# Fitting a nanobody to a NUDIX hydrolase

The target was a NUDIX hydrolase from Chloroflexota, possibly a single domain of a larger protein. The site combined strands, loops and a little helix, and it offered a mixture of hydrophobic side chains, charged groups and exposed backbone.

Target sequence: MNPKSDQRIDDQERYLVVPRTLVFLFDEQDRVLLLKGAENKIRWAGLYNGIGGHVERGEDIIDAAYRELQEEAGISDVDLYFCCQITIDVSEQVGVMIFVFKGDCLNHKFTESPEGTLSWVHLDEIKSKPVVEDLPVLIPLIKAHKPTSPIIVGKYRYNKNGDLETLFR

Starting nanobody (VHH) sequence: QVQLVETGGGLVQAGGSLRLSCATSGFLAAVRIAGWYRQAPGKERELVASITSGGTTKYADSVKGRFTISRDNAKNTISLEMNSLKPDDTAVYYCNIIPRFSGGGENWGQGTQVTVSS

Here is the predicted structure of the unmutated complex.
Amino acid sequence: MNPKSDQRIDDQERYLVVPRTLVFLFDEQDRVLLLKGAENKIRWAGLYNGIGGHVERGEDIIDAAYRELQEEAGISDVDLYFCCQITIDVSEQVGVMIFVFKGDCLNHKFTESPEGTLSWVHLDEIKSKPVVEDLPVLIPLIKAHKPTSPIIVGKYRYNKNGDLETLFR
Amino acid sequence: QVQLVETGGGLVQAGGSLRLSCATSGFLAAVRIAGWYRQAPGKERELVASITSGGTTKYADSVKGRFTISRDNAKNTISLEMNSLKPDDTAVYYCNIIPRFSGGGENWGQGTQVTVSS
């Protein structure tokens, strides 16, 4: 029995997930570091999002979070901790599993990414900026999370009317 | 992983019509923006048309009045109706989706060739 059969990965009925990371850094002025996609790139919508991306082969989620932060913002001197895990079904058989990390950044330096524009956004301004749909709900939860708190577990779905439904525990 | 498959390309004479279809294995309800891009040889990829989850459309000036984008969330399909085709419309056409949630990545299809002969 090979490793795939032993773990039943070959089973076409198995629900599979694509692991991704999402990193939010906060400063002393109640600002969060966000990335707005470049107008001339794949992210042409021009929305603000957190820093993140796929977990690559051979990485754990911590490796991936630090790699994405370095690649997208040139930041490596921040302690990250895992605080929230979100699952979203994107088809009948496939979901996205997002591992959310928080860090506090006292050094406001970053290196601009060719993928977009980084900026520190005040928490009071989130609702007035073109942000990805879940950020007005997610960012306050992450901001309030403390290292001693239980991991937040989230489930997202879009109902028949297209409304985002979030459940956090 | 979510897949996008473009169909409906081909060879057509100027003035003709084609309908492109993009079938997605994922739920379009989770998609904020779906779009069609095209790339002619030696040129950069350009937006042709896009449609939001709320139904708002945008078109490149070069295709306004000739092309119509639509989405069918129940069928997980994005379509591009192309009328009054011109040789300048010759390109590979790509379907693209951008998710509605943070942490999601955008997805692209492999493209379908449209060739408009004079």

Residue numbers run sequentially along each chain and follow no antibody scheme. Every structure here was predicted, and every binding outcome was computed from those models, not measured.

The starting binder met the target mainly through its CDR1 and CDR3 loops, with help from CDR2 and the framework. Each variant was built on the best design so far, called the baseline, and compared with it.

## CDR3 and the target's hydrophobic surfaces

The first variant combined F101R and E106P in CDR3. Binder F101 sat in a pocket formed by target I88, V90, V96, I98 and Y156, while binder E106 rested against target I42. With these swaps, the nanobody was predicted to be a far poorer binder than the baseline.

The variant could not be placed reliably on the target, so its contacts were unknown. Arginine probably brought a charge into hydrophobic surroundings, and proline may have distorted the loop, but the two effects could not be separated.

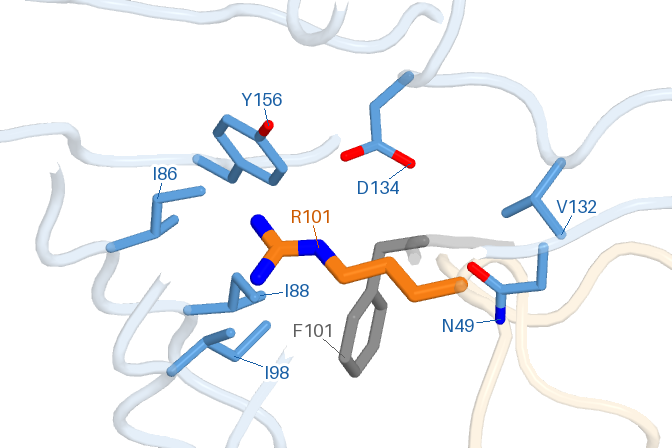
F101R is shown with the variant laid onto the baseline's pose, the old side chain in gray, the new one in orange, and target residues including I88, I98 and Y156 in blue. The close-ups each come from a single predicted structure, whose polar contacts are dashed; the text goes by what most predictions agree on, which may be fewer bonds.

Two swaps were next made near the start of CDR3, N96P and I98L. Binder N96 had only grazed target I42, whereas binder I98 lay against target W44. The computed outcome for binding was a decline.

No dependable model of the complex emerged. Proline removes a backbone hydrogen-bond donor and may have disturbed the strand leading into the loop, although leucine's different branching could also have mattered.

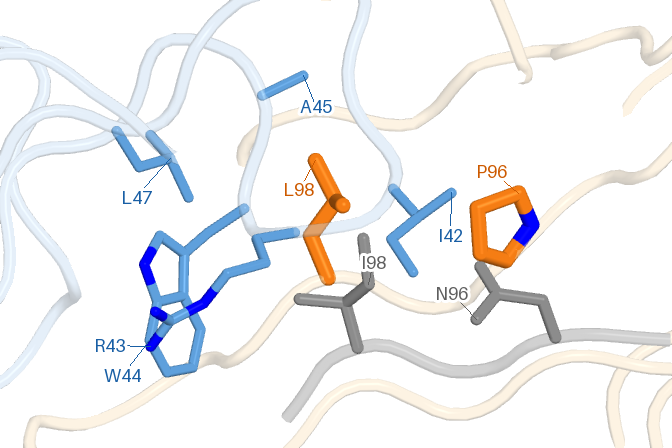
N96P and I98L are shown with target I42, R43, W44, A45 and L47.

## CDR1 and the aromatic contacts around target V90

In CDR1, A29V was paired with R32K. Binder A29 had brushed target Y158, and binder R32 had leaned on target L47. The expected effect was weaker binding.

The binder's position became uncertain, leaving no contacts to explain the result. Both swaps were chemically mild, a reminder that similar side chains are not always interchangeable in a loop.

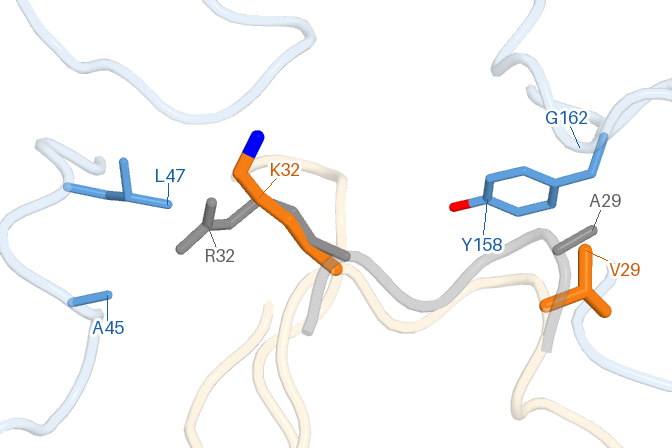
A29V and R32K are shown with target A45, L47, Y158 and G162.

Another CDR1 variant carried F27W and R32E. Binder F27 lay along target D89, V90, S91 and E92, with a backbone-to-backbone hydrogen bond to V90, and binder R32 met target L47. This pair gave what was predicted to be a far better binder, and it became the baseline.

W27 kept the same neighbors and the backbone bond. E32 only skimmed target L47, while binder E106 gained contact with target R43. The larger indole ring may have covered the target loop more fully, or reversing the charge at position 32 may have eased repulsion from basic target residues. Neither swap was tested alone.

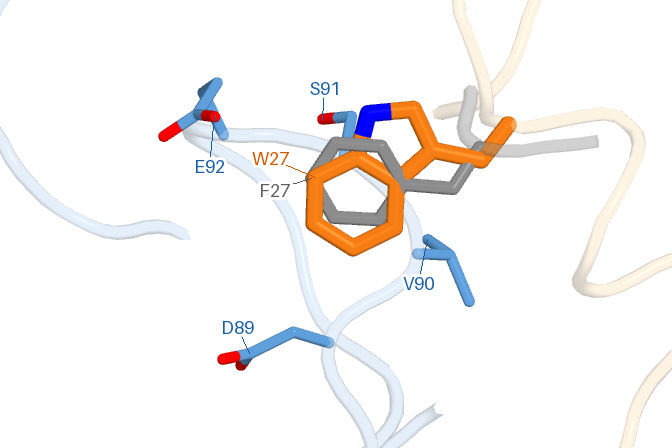
F27W is shown beside target D89, V90, S91 and E92.

The aromatic residues were then exchanged through W27F and F101W, with E32 retained. Binder W27 had covered the target loop from D89 to E92, and binder F101 had filled the hydrophobic pocket. The modelled outcome was a decline in binding.

F27 kept the backbone bond but lost target D89. W101 touched target I88, V96, I98 and Y156 but no longer V90, and the backbone of binder G103 gained a hydrogen bond to target N49. A smaller ring at 27, a bulkier ring at 101, or both may have worsened the fit.

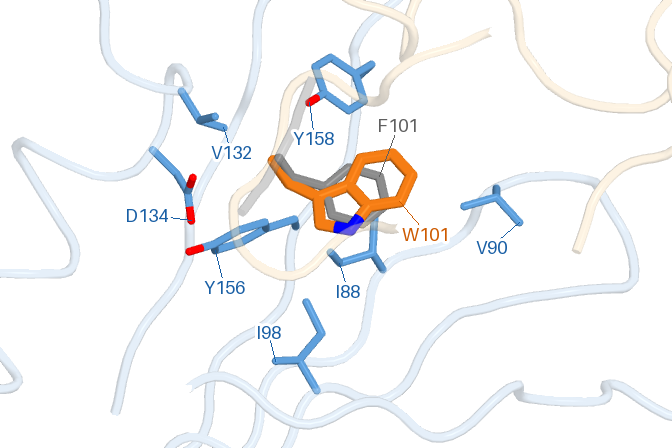
F101W is shown among target residues including I88, V90, I98 and Y156.

## The patch around target W44

K58R in CDR2 came together with I98Y in CDR3. In the baseline, binder K58 formed a salt bridge with target E39, and binder I98 touched target W44. The predicted effect was that binding became neither stronger nor weaker, and the swaps were not kept.

R58 gave up the salt bridge and settled against target W44, while Y98 found no consistent partner. Binder I33 gained contact with W44 as binder P99 lost it, and binder E106 left target I42 and R43. This patch seemed to accept different arrangements about equally well.

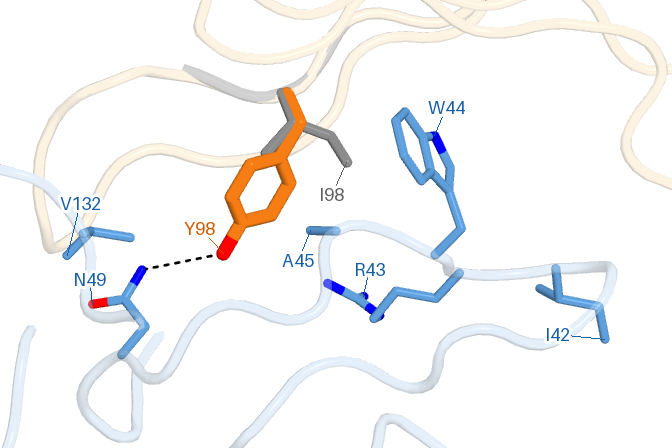
I98Y is shown with target residues including I42, R43 and W44.

## The strand at target Y158 and the neighboring pocket

The single swap A30Y enlarged a CDR1 residue whose methyl group had touched target Y158. Tyrosine here made a better binder in the prediction, and it joined the baseline.

Y30 reached target I88, R157 and Y158 and formed a hydrogen bond to the backbone of Y158. Because the swap stood alone, the gain could be assigned to it. The ring probably filled space that alanine had left empty, with the hydrogen bond helping to hold it there.

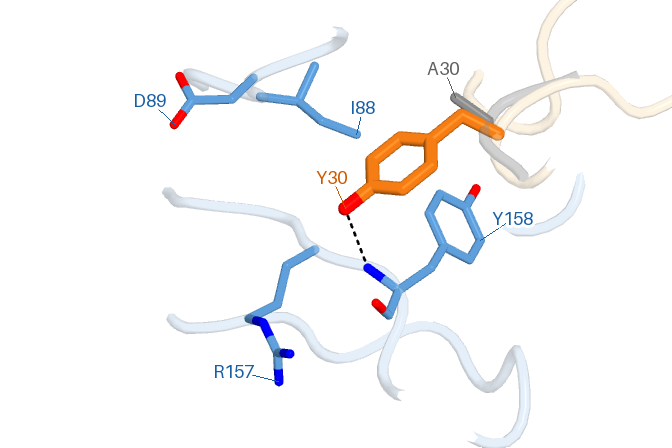
A30Y is shown with target I88, D89, R157 and Y158.

One swap was then made in CDR3, F101V, replacing the ring that lay among target I88, V90, V96, I98 and Y156. The computed result was a decline in binding.

V101 retained only Y156 from that group and otherwise met target D134 and L164. Binder Y30 picked up target V90 but lost its hydrogen bond, and binder S102 lost target V132. Being hydrophobic was apparently not enough, since valine seemed too short to span the pocket.

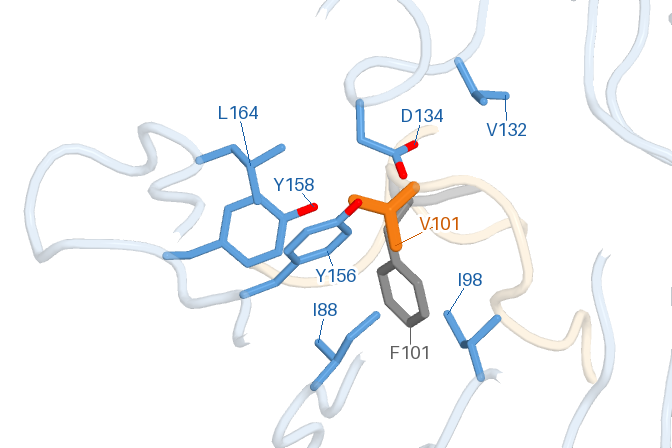
F101V is shown with target residues including I88, I98, D134, Y156 and L164.

I98M and F101K altered the binder residues that faced target W44 and the hydrophobic pocket, respectively. Their expected effect was much weaker binding.

The model gave no trustworthy placement. As with the earlier arginine, the cost of burying a charge at position 101 was a plausible cause, though in both cases a second swap may have contributed.

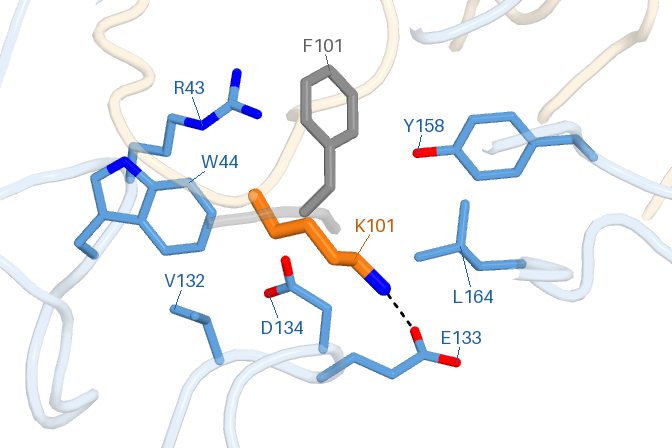
F101K is shown with target residues including V132, E133, D134 and Y158.

## The CDR3 glycines near target R20

G103F and G105D added side chains to a run of glycines. The backbone of binder G103 had hydrogen-bonded to target R20, which binder G105 touched only lightly. The resulting nanobody was predicted to be a far poorer binder than the baseline.

Its contacts could not be assigned with confidence. Glycine permits tight turns and close backbone approaches, so the new side chains may have denied CDR3 the shape it needed to reach R20.

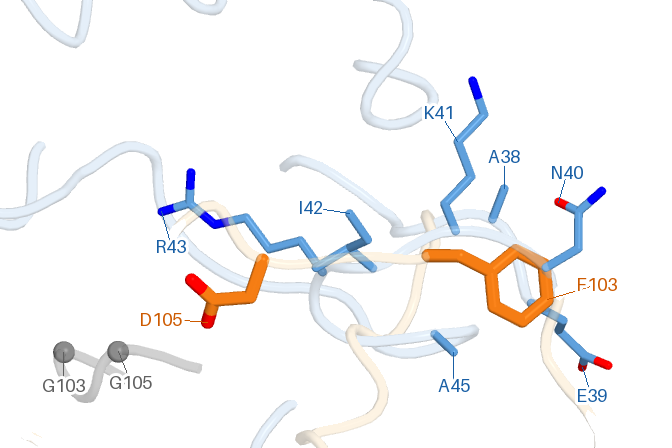
G103F and G105D are shown with the variant laid onto the baseline's pose, alongside target A38 through R43 and A45.

## Loop contacts with target Y158, V90 and R20

The binder next received Y30R alone. Its tyrosine had contacted target I88, R157 and Y158 and bonded to the Y158 backbone. The modelled outcome for binding was a steep decline.

No reliable bound arrangement was found. Length alone evidently could not replace the ring, and arginine may have been disfavored beside hydrophobic I88 and positively charged R157 on the target.

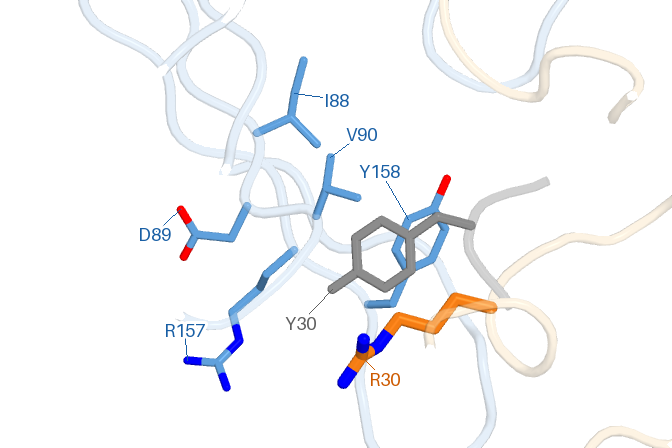
Y30R is shown with target I88, D89, V90, R157 and Y158.

A29R in CDR1 and P99W in CDR3 replaced residues that had no stable contact with the target in the baseline. The predicted effect was stronger binding, and both swaps were carried forward.

R29 hydrogen-bonded to the backbone of target Y158 and N159, while W99 lay against target V90. Arginine's reach suits exposed backbone carbonyls, and tryptophan offers a broad face to a hydrophobic side chain. Either addition, or both, could have produced the gain.

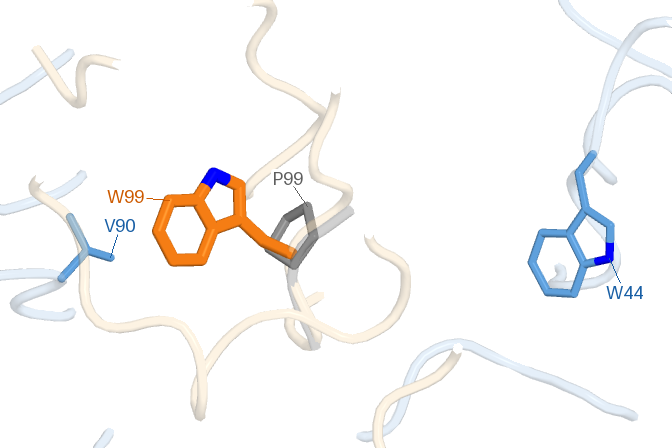
P99W is shown with target W44 and V90.

W27N was combined with G104D. Binder W27 had stretched along target D89 to E92 with its backbone bonded to V90, and the backbone of binder G104 had bonded to target R20. This variant was computed to be a much poorer binder than the baseline.

Where it sat on the target was unclear. Asparagine probably could not replace the indole's broad surface, and aspartate may have restricted the glycine turn or been repelled by acidic target residues.

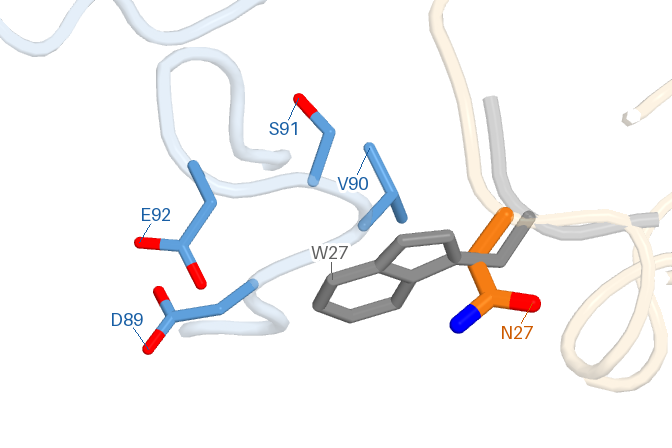
W27N is shown beside target D89, V90, S91 and E92.

Two CDR1 side chains were then shortened by R29S and Y30A. Binder R29 had bonded to the backbone of target Y158 and N159, and binder Y30 had touched target I88 and Y158 while bonding to the latter's backbone. The predicted outcome was a decline in binding.

S29 made only glancing contact with Y158, and A30 still touched that residue but no longer reached I88. The hydrogen bonds from both positions disappeared, suggesting that the small side chains could not bridge the gap.

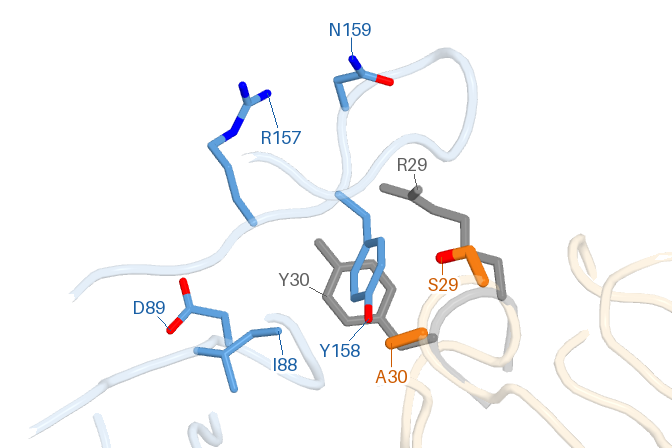
R29S and Y30A are shown with target I88, D89, R157, Y158 and N159.

## The polar contacts around target D134

S102H changed a CDR3 serine that nestled against target V132 and L135. Its backbone had hydrogen-bonded to target N49 and D134, and its hydroxyl to D134. The expected effect of histidine was weaker binding.

H102 kept those neighbors, added target L22 and I98, and formed hydrogen bonds to N49, D134 and, through its backbone, R20. However, binder F101 lost target I98 and Y156, and binder G104 lost its bond to R20. The larger residue seemed to gain its contacts by displacing its neighbors, which shows why a swap has to be judged across the whole interface.

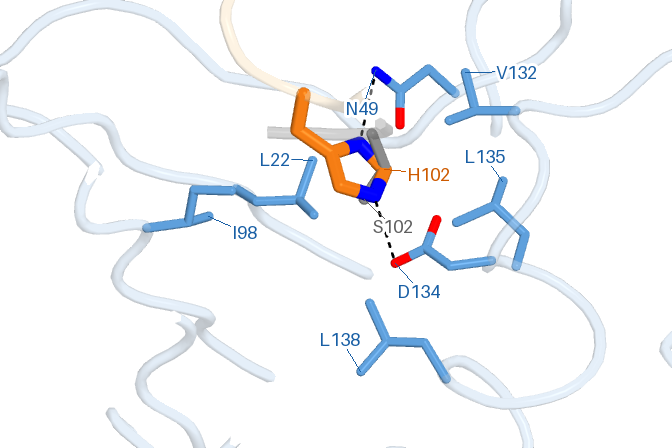
S102H is shown with target residues including L22, N49, V132, D134 and L135.

## The interface as a whole

The best design carried F27W, A29R, A30Y, R32E and P99W. It was predicted to bind far better than the starting nanobody, and its interface was modelled with confidence.

Final sequence: QVQLVETGGGLVQAGGSLRLSCATSGWLRYVEIAGWYRQAPGKERELVASITSGGTTKYADSVKGRFTISRDNAKNTISLEMNSLKPDDTAVYYCNIIWRFSGGGENWGQGTQVTVSS

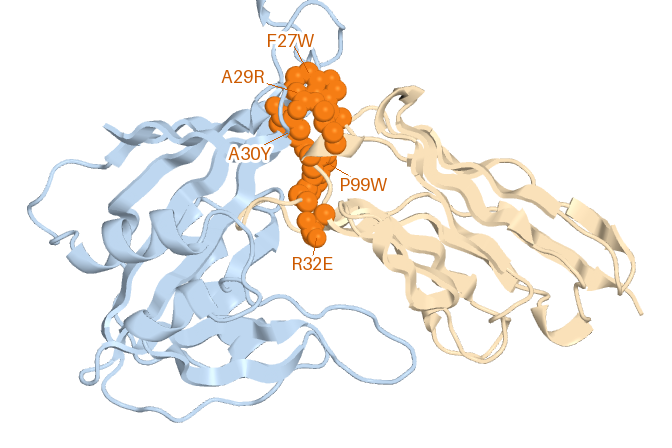
The whole final complex is shown with the target in pale blue, the binder in pale orange, and the side chains that differ from the start as orange spheres.

In CDR1, the predictions favored large side chains that combined surface contact with hydrogen bonds to the target's backbone. Tyrosine at 30, against target I88 and Y158, had the clearest support. Tryptophan at 27, along target D89 to E92, was favored together with E32. Arginine at 29, reaching target Y158 and N159, was favored together with W99 in CDR3.

In CDR3, the predictions favored phenylalanine at 101 for the hydrophobic pocket, a small polar serine at 102 beside target D134, and glycines from 103 to 105 near target R20. Binder R100 formed a salt bridge with target E133 in both the starting and final designs, but was never varied.

The swaps to avoid on direct evidence from the models were arginine at 30, valine at 101 and histidine at 102. Paired swaps also argued against a positive charge at 101, a small polar residue at 27, proline at 96 or 106, and bulky or acidic replacements for the glycines. Overall, the predictions favored aromatic side chains on this target's hydrophobic surfaces and a compact, glycine-rich turn against its polar groups.